How does a small protein hold on to a surface where oily and charged side chains sit side by side? This site, on an RNA-binding protein from Bacillota, spans helix, strand and loop, and asks a binder to cover nonpolar groups while accommodating acids, bases and amides.

The target, possibly one domain of the full protein: MLTNVQKRFLRKEAHDIDAIFQVGKGGVSPNLIKQVAEALEVRELIKISILQNCDEPKEEVAEMISSRSGSELVQIIGRTIILYKESRNKKQIQLP

The starting design, a minibinder of 63 residues: SEFSEAFDAFLENEDDFPLFTLYRNYSIAVAEDDTADDSDPAVRALREAFIRAYRAFRRRQQQ

The two are predicted to dock like this:
Amino acid sequence: MLTNVQKRFLRKEAHDIDAIFQVGKGGVSPNLIKQVAEALEVRELIKISILQNCDEPKEEVAEMISSRSGSELVQIIGRTIILYKESRNKKQIQLP
Amino acid sequence: SEFSEAFDAFLENEDDFPLFTLYRNYSIAVAEDDTADDSDPAVRALREAFIRAYRAFRRRQQQ
């Protein structure tokens, strides 16, 4: 589990990251989870946007994605979800 | 698959504008389509556009 210090560090690291995934009317799909897991292995820290046409509560979306991708939820801010997972092969981010 | 290769290239090359742009267009179309796959013709067209961007990326890397 991430500490509060680690979450603050990751929030700072995430400021300049563009969201590369979106969640819309179809919700959270197995294909999205597969792509999220692959992206985390390469980048460790990613953003996901929840589109306005998604009716599911953002907290439920965030929990489902983090749980199913095996990642840590760093932050939910507005309609953006920030996820972290240490890469097995390409560790890049040094957590405090 | 060629899509899988394109996706890996997109992930590994954060600064390649065509890869980023075409993946994003495809990803947004998938999210708006209510389904979890590429059955919608518009989604398929954007998937193909992303693959073409990957092919162009590969050609640039060979120079």
């Amino acid at each position: 589990m991430l500490t509060n210090v680690q979450k603050r560090f990751l929030r700072k690291e995430a400021h300049d990251i563009d969201a590369i995934f979106q969640v819309g009317k179809g919700g959270v799909s197995p294909n999205l989870i597969k792509q999220v897991a692959e992206a985390l292995e390469v980048r460790e820290l990613i953003k996901i946007s929840i589109l306005q046409n998604c009716d599911e509560p953002k907290e439920e979306v965030a929990e489902m994605i983090s749980s199913r991708s095996g990642s840590e939820l760093v932050q939910i801010i507005g309609r953006t979800i920030i996820l972290y997972k240490e890469s097995r092969n390409k560790k890049q981010i040094q957590l405090p | 698959s060629e899509f899988s290769e394109a996706f890996d290239a997109f992930l590994e090359n954060e600064d390649d504008f065509p890869l980023f742009t075409l993946y994003r267009n495809y990803s947004i179309a998938v999210a708006e389509d209510d389904t979890a796959d590429d059955s919608d013709p518009a989604v398929r067209a954007l998937r193909e556009a992303f693959i073409r961007a990957y092919r162009a990326f590969r050609r640039r890397q060979q120079q």

All structures here are computer models, and all effects on binding are predicted from them, not measured. Each trial changes the binder and is compared with the running best, initially the starting design.

What happens with threonine in place of both Ala31 and Ala36?

Predicted binding is much weaker. Ala31, in the binder's second helix, rests against target Gln22 and shares a backbone hydrogen bond with target Lys25. Threonine reaches the target's Val23 and Leu51 too, but that bond disappears, as do hydrogen bonds from binder Tyr23 and Ile28. Loop position 36 has no lasting contact either way, so crowding at 31 is the likelier cause, though unproven.

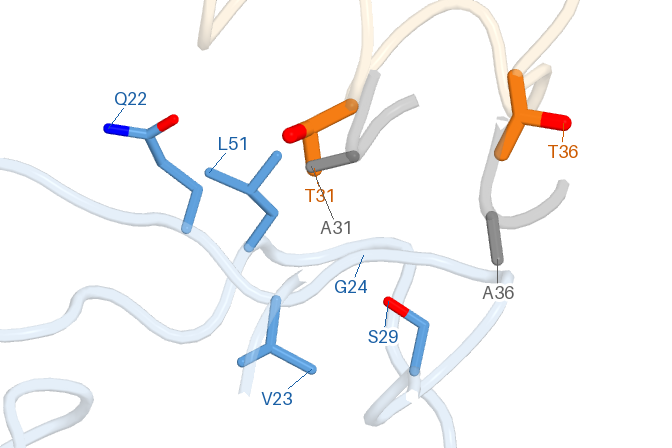
Threonine in place of Ala31 and Ala36, with target Gln22, Val23 and Leu51; old side chains are gray, new ones orange and target residues blue. Dashes in these pictures mark polar contacts in a single prediction; the discussion ignores those that don't recur across predictions.

How does tyrosine in place of Ser27 fare?

It comes out far behind in the prediction. The serine, on the second helix, hydrogen-bonds to target Gln22. The variant cannot be placed reliably on the target, perhaps because the ring needs more room than this spot offers.

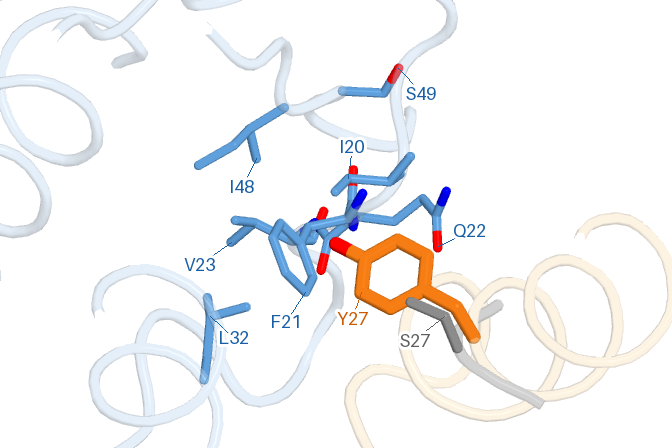
Tyrosine in place of Ser27, laid onto the earlier pose near target Phe21, Gln22 and Val23.

What does arginine in place of Asp8 do?

It brings a large predicted gain and is carried forward. The aspartate, on the first helix, sits close to the target's negatively charged Glu38, whereas arginine lies against target Val42. Relief of repulsion and the added packing probably both help.

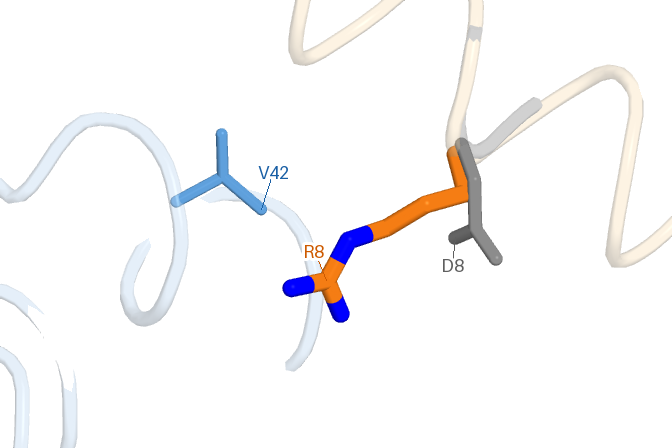
Arginine in place of Asp8, beside target Val42.

What about leucine in place of Phe10, with tyrosine in place of Glu14?

The modelled interaction gets weaker. Binder Phe10 covers target Ile20, which leucine only grazes. In the following loop, tyrosine gives up the salt bridge to target Arg43 but bonds to the backbone of target Asp18. The second helix also gains contacts with target Ile20 while losing its hydrogen bonds to target Gln22. Either change could be responsible.

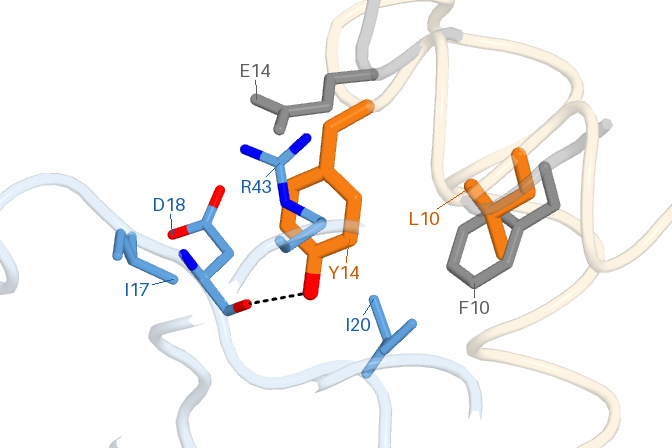
Leucine in place of Phe10 and tyrosine in place of Glu14, with target Asp18, Ile20 and Arg43.

How do phenylalanine in place of Arg8 and valine in place of Ile28 compare?

Predicted affinity is about the same, so the running best stands. The ring meets target Glu38 and Val42, while binder Leu11 loses touch with that glutamate. Valine preserves the packing and backbone hydrogen bond to target Gln22. This suggests that position 8 need not be positive.

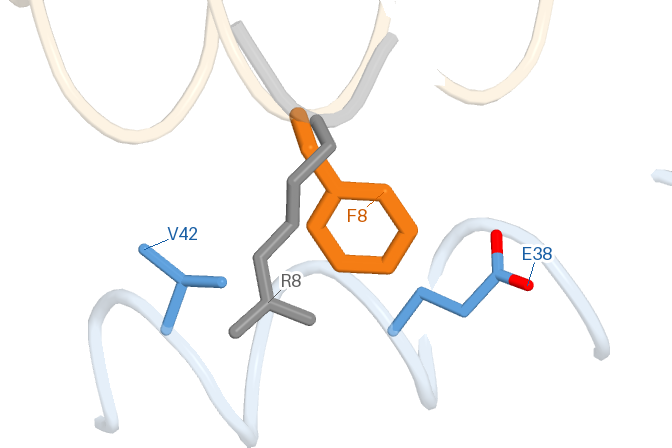
Phenylalanine in place of Arg8, beside target Glu38 and Val42.

What follows from proline in place of Asp34?

The prediction hardly moves. This loop residue leans on target Lys25, and proline does likewise while also touching target Gly26. The acid appears dispensable here.

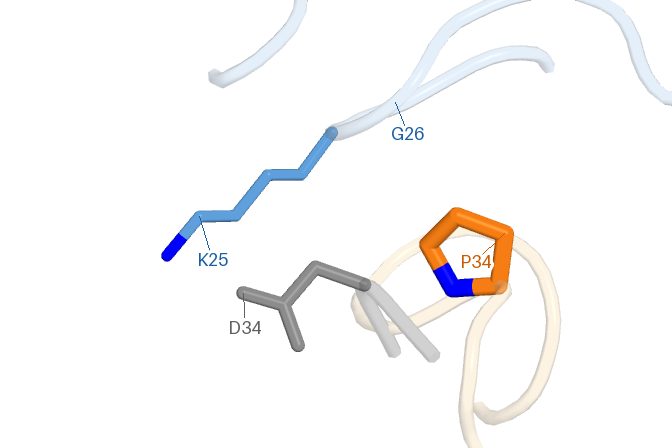
Proline in place of Asp34, near target Lys25 and Gly26.

And arginine in place of Glu14?

Predicted binding stays level. A salt bridge with target Arg43 becomes a meeting of like charges, yet the side chains still lie together. The bridge may be worth little, as is common where water screens charges.

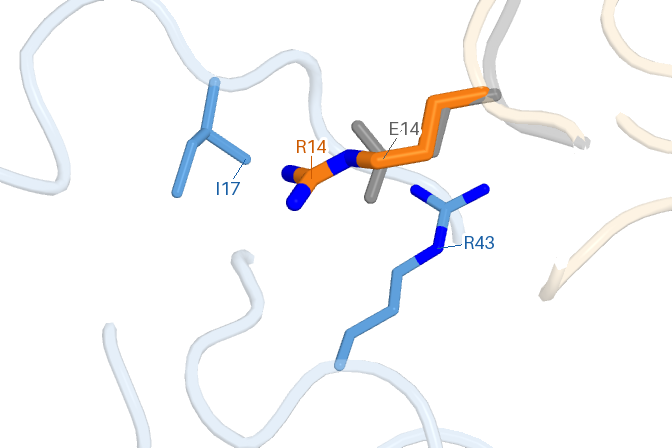
Arginine in place of Glu14, near target Ile17 and Arg43.

What is the effect of leucine in place of Tyr23?

The result is a large predicted loss. From the second helix, tyrosine presses against target Phe21 and hydrogen-bonds to target Gln35. Leucine keeps neither contact, and new ones from binder Phe10, Phe20 and Asp34 do not compensate. Being nonpolar seems insufficient without the ring's reach.

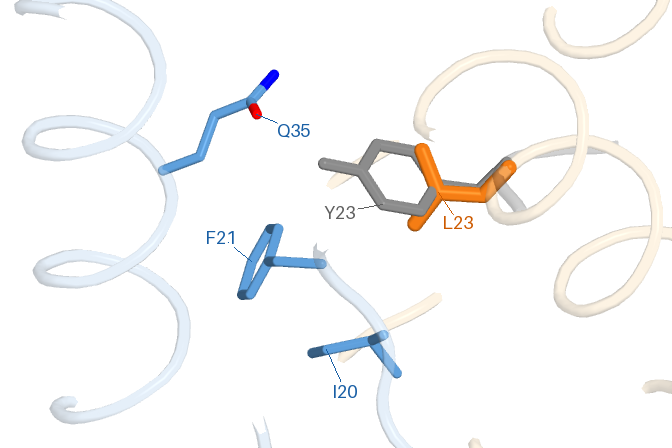
Leucine in place of Tyr23, with target Ile20, Phe21 and Gln35.

How about alanine in place of Tyr23?

Predicted affinity is again much lower. A methyl group makes no sustained contact with the target, which supports the idea that this position needs a large ring to span the gap to target Phe21.

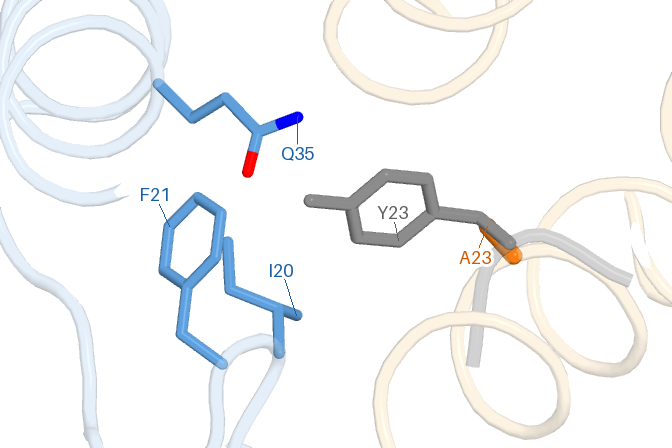
Alanine in place of Tyr23, with target Ile20, Phe21 and Gln35.

What comes of lysine in place of Phe7, with tyrosine in place of Glu14?

The pair falls far behind in the prediction and yields no dependable bound structure. Phe7, on the first helix, normally nestles among target Phe21, Gln35 and Glu38, while binder Glu14 pairs with target Arg43. Trading the ring for a charge is plausibly costly, but the trial does not separate the changes.

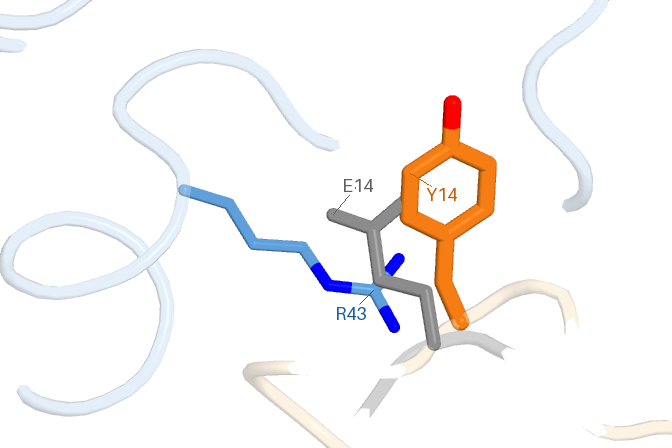
Tyrosine in place of Glu14, beside target Arg43.

What does glutamate in place of Asp34 do?

The modelled interaction is essentially unchanged. The longer acid rests on target Lys25 as the shorter one does, another sign of a tolerant loop position.

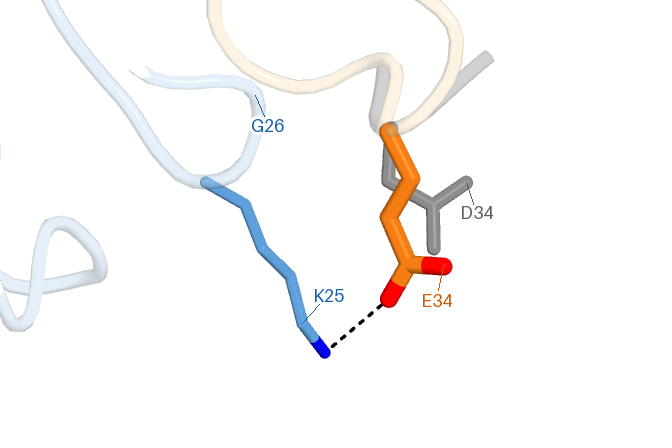
Glutamate in place of Asp34, near target Lys25 and Gly26.

How does the binder fare with methionine in place of Arg8 and glycine in place of Ser27?

Predicted binding is far weaker, and the variant's placement is uncertain. Arginine had touched target Val42, and serine had bonded to target Gln22. Glycine lacks that hydroxyl and tends to loosen helices, making it the likelier culprit, although methionine is not tested alone.

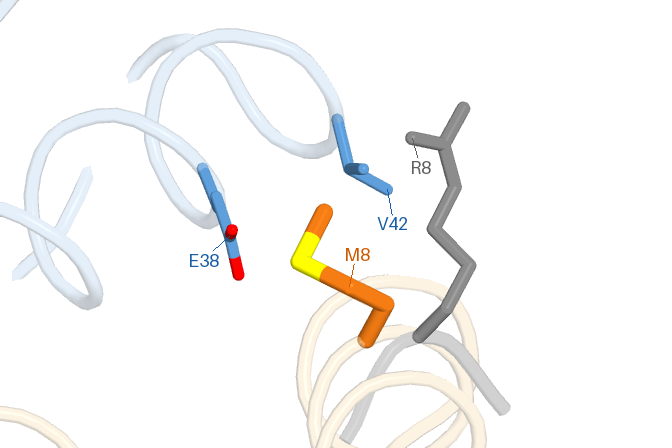
Methionine in place of Arg8, laid onto the earlier pose near target Glu38 and Val42.

What happens with serine in place of Asp33?

It comes out ahead in the prediction and joins Arg8 in the running best. The loop aspartate has no regular partner on the target. Serine only brushes target Lys25, and binder Asp34 stops resting on that lysine, so the contacts do not explain the gain.

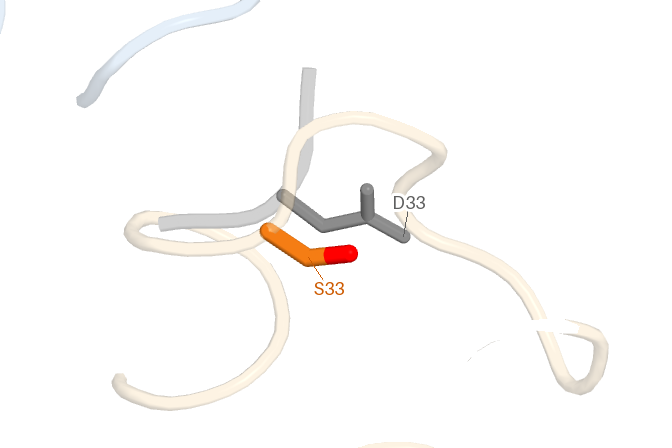
Serine in place of Asp33, with no target residue near enough to draw.

What about alanine in place of Tyr23, together with aspartate in place of Glu32?

Predicted affinity is lower. Alanine again forfeits the contacts with target Phe21 and Gln35. Farther along the second helix, aspartate turns glancing contacts into hydrogen bonds with target Asn53 and, through the backbone, target Lys25. These may soften the loss relative to alanine alone, though the running best has changed since that trial.

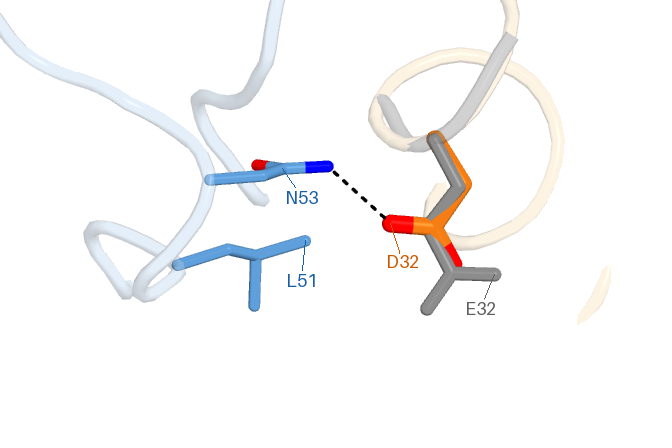
Aspartate in place of Glu32, near target Leu51 and Asn53.

Where do isoleucine in place of Phe7 and asparagine in place of Arg24 lead?

The modelled interaction gets much weaker. Isoleucine loses the ring's hold on target Phe21 and Gln35 and scarcely reaches target Glu38. Binder position 24 only skims the target before and after, which points toward the lost ring without proving it responsible.

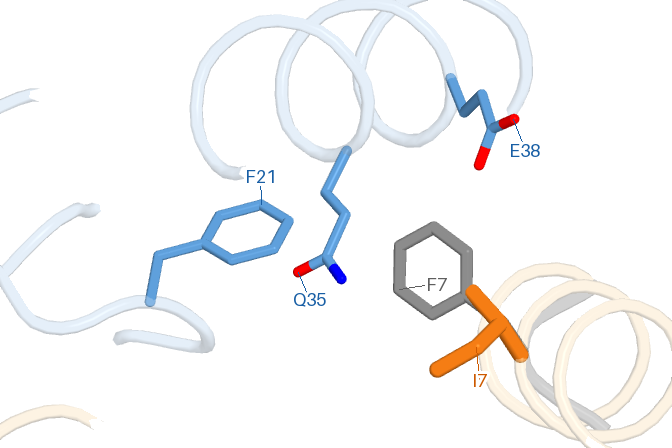
Isoleucine in place of Phe7, with target Phe21, Gln35 and Glu38.

How does asparagine in place of Glu32 compare?

There is no clear predicted gain or loss. Asparagine exchanges faint contacts with target Lys25, Leu51 and Asn53 for a hydrogen bond to the last of these. That bond may simply replace one with water.

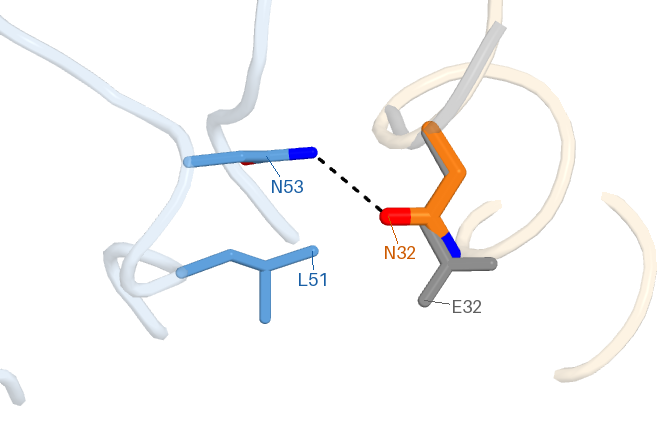
Asparagine in place of Glu32, near target Leu51 and Asn53.

What results from aspartate in place of Phe7 and asparagine in place of Phe20?

The predicted loss is large, and no trustworthy complex emerges. The binder gives up one ring against target Phe21 and another against target Asp18. An acid at position 7 might also repel target Glu38, but each change's share is unknown.

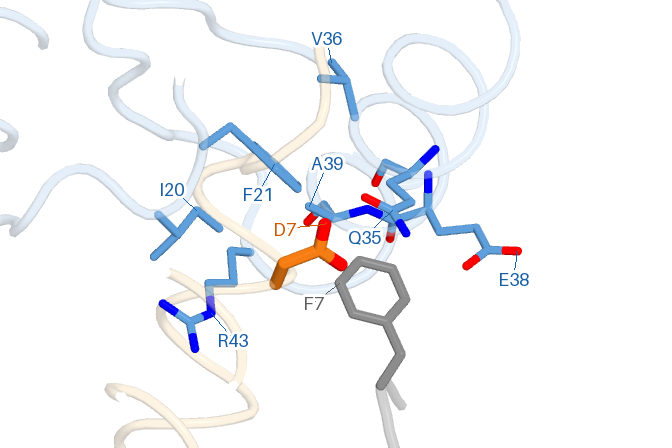
Aspartate in place of Phe7, laid onto the earlier pose near target Phe21, Gln35 and Glu38.

What do alanine in place of Leu22 and tryptophan in place of Tyr23 do?

Predicted binding is stronger, and both changes are carried forward. Tryptophan stays against target Phe21 and hydrogen-bonds to the backbone of target Ile20, where tyrosine had bonded to target Gln35. Binder Glu14 loses its salt bridge. Position 22 has no persistent target contact in either form, so the larger ring is the more obvious explanation, although alanine could contribute indirectly.

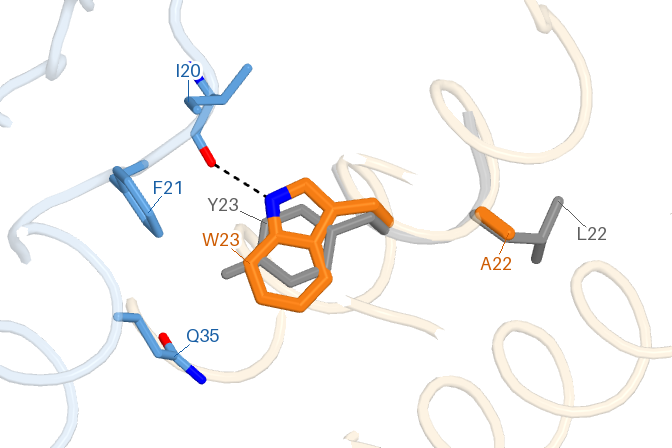
Alanine in place of Leu22 and tryptophan in place of Tyr23, with target Ile20, Phe21 and Gln35.

What about phenylalanine in place of Arg8 on its own?

It draws level in the prediction, and arginine stays. The ring keeps the contact with target Val42 and again picks up target Glu38 as binder Leu11 lets go of it, apparently an even trade.

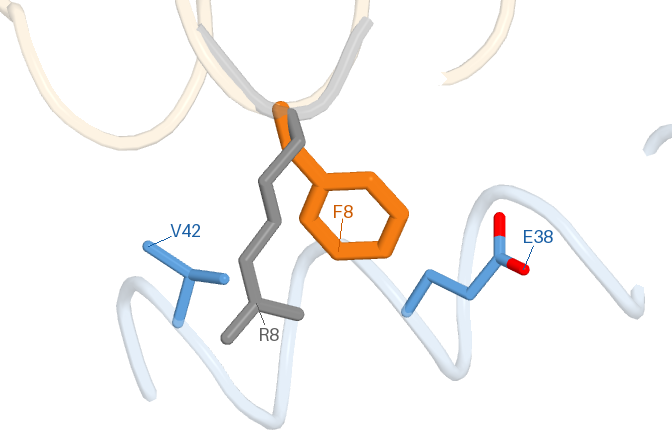
Phenylalanine in place of Arg8, beside target Glu38 and Val42.

Which design leads overall?

The best has arginine in place of Asp8, alanine in place of Leu22, tryptophan in place of Tyr23 and serine in place of Asp33. Its predicted binding is far stronger than the starting design's. Its interface is modelled with confidence and includes a salt bridge from binder Asp34 to target Lys25.

Its sequence: SEFSEAFRAFLENEDDFPLFTAWRNYSIAVAESDTADDSDPAVRALREAFIRAYRAFRRRQQQ

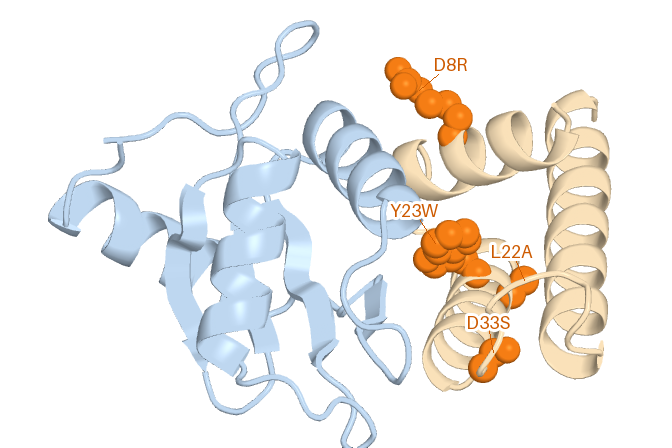
The whole final complex, with the target pale blue, the binder pale orange and side chains that differ from the start as orange spheres.

What does this target want from a binder?

The predictions favor aromatic rings at binder positions 7 and 23, both against target Phe21. The evidence is most direct at 23, where tyrosine or tryptophan serves and leucine or alanine does not. At position 8 they favor arginine or phenylalanine, which reach target Val42, over an aspartate beside target Glu38. The best model also keeps binder Phe10 against target Ile20 and binder Leu11 against the target helix, though neither is tested alone.

Along target Gln22, the predictions favor small residues: serine at binder position 27 for its hydrogen bond, and probably alanine at 31, where the backbone bonds to target Lys25. Positions 14, 32 and 34 are more forgiving, even of altered charge. The things to avoid, by these models, are stripping away the central rings, placing an acid next to target Glu38 and adding bulk where the second helix runs close to the target strand.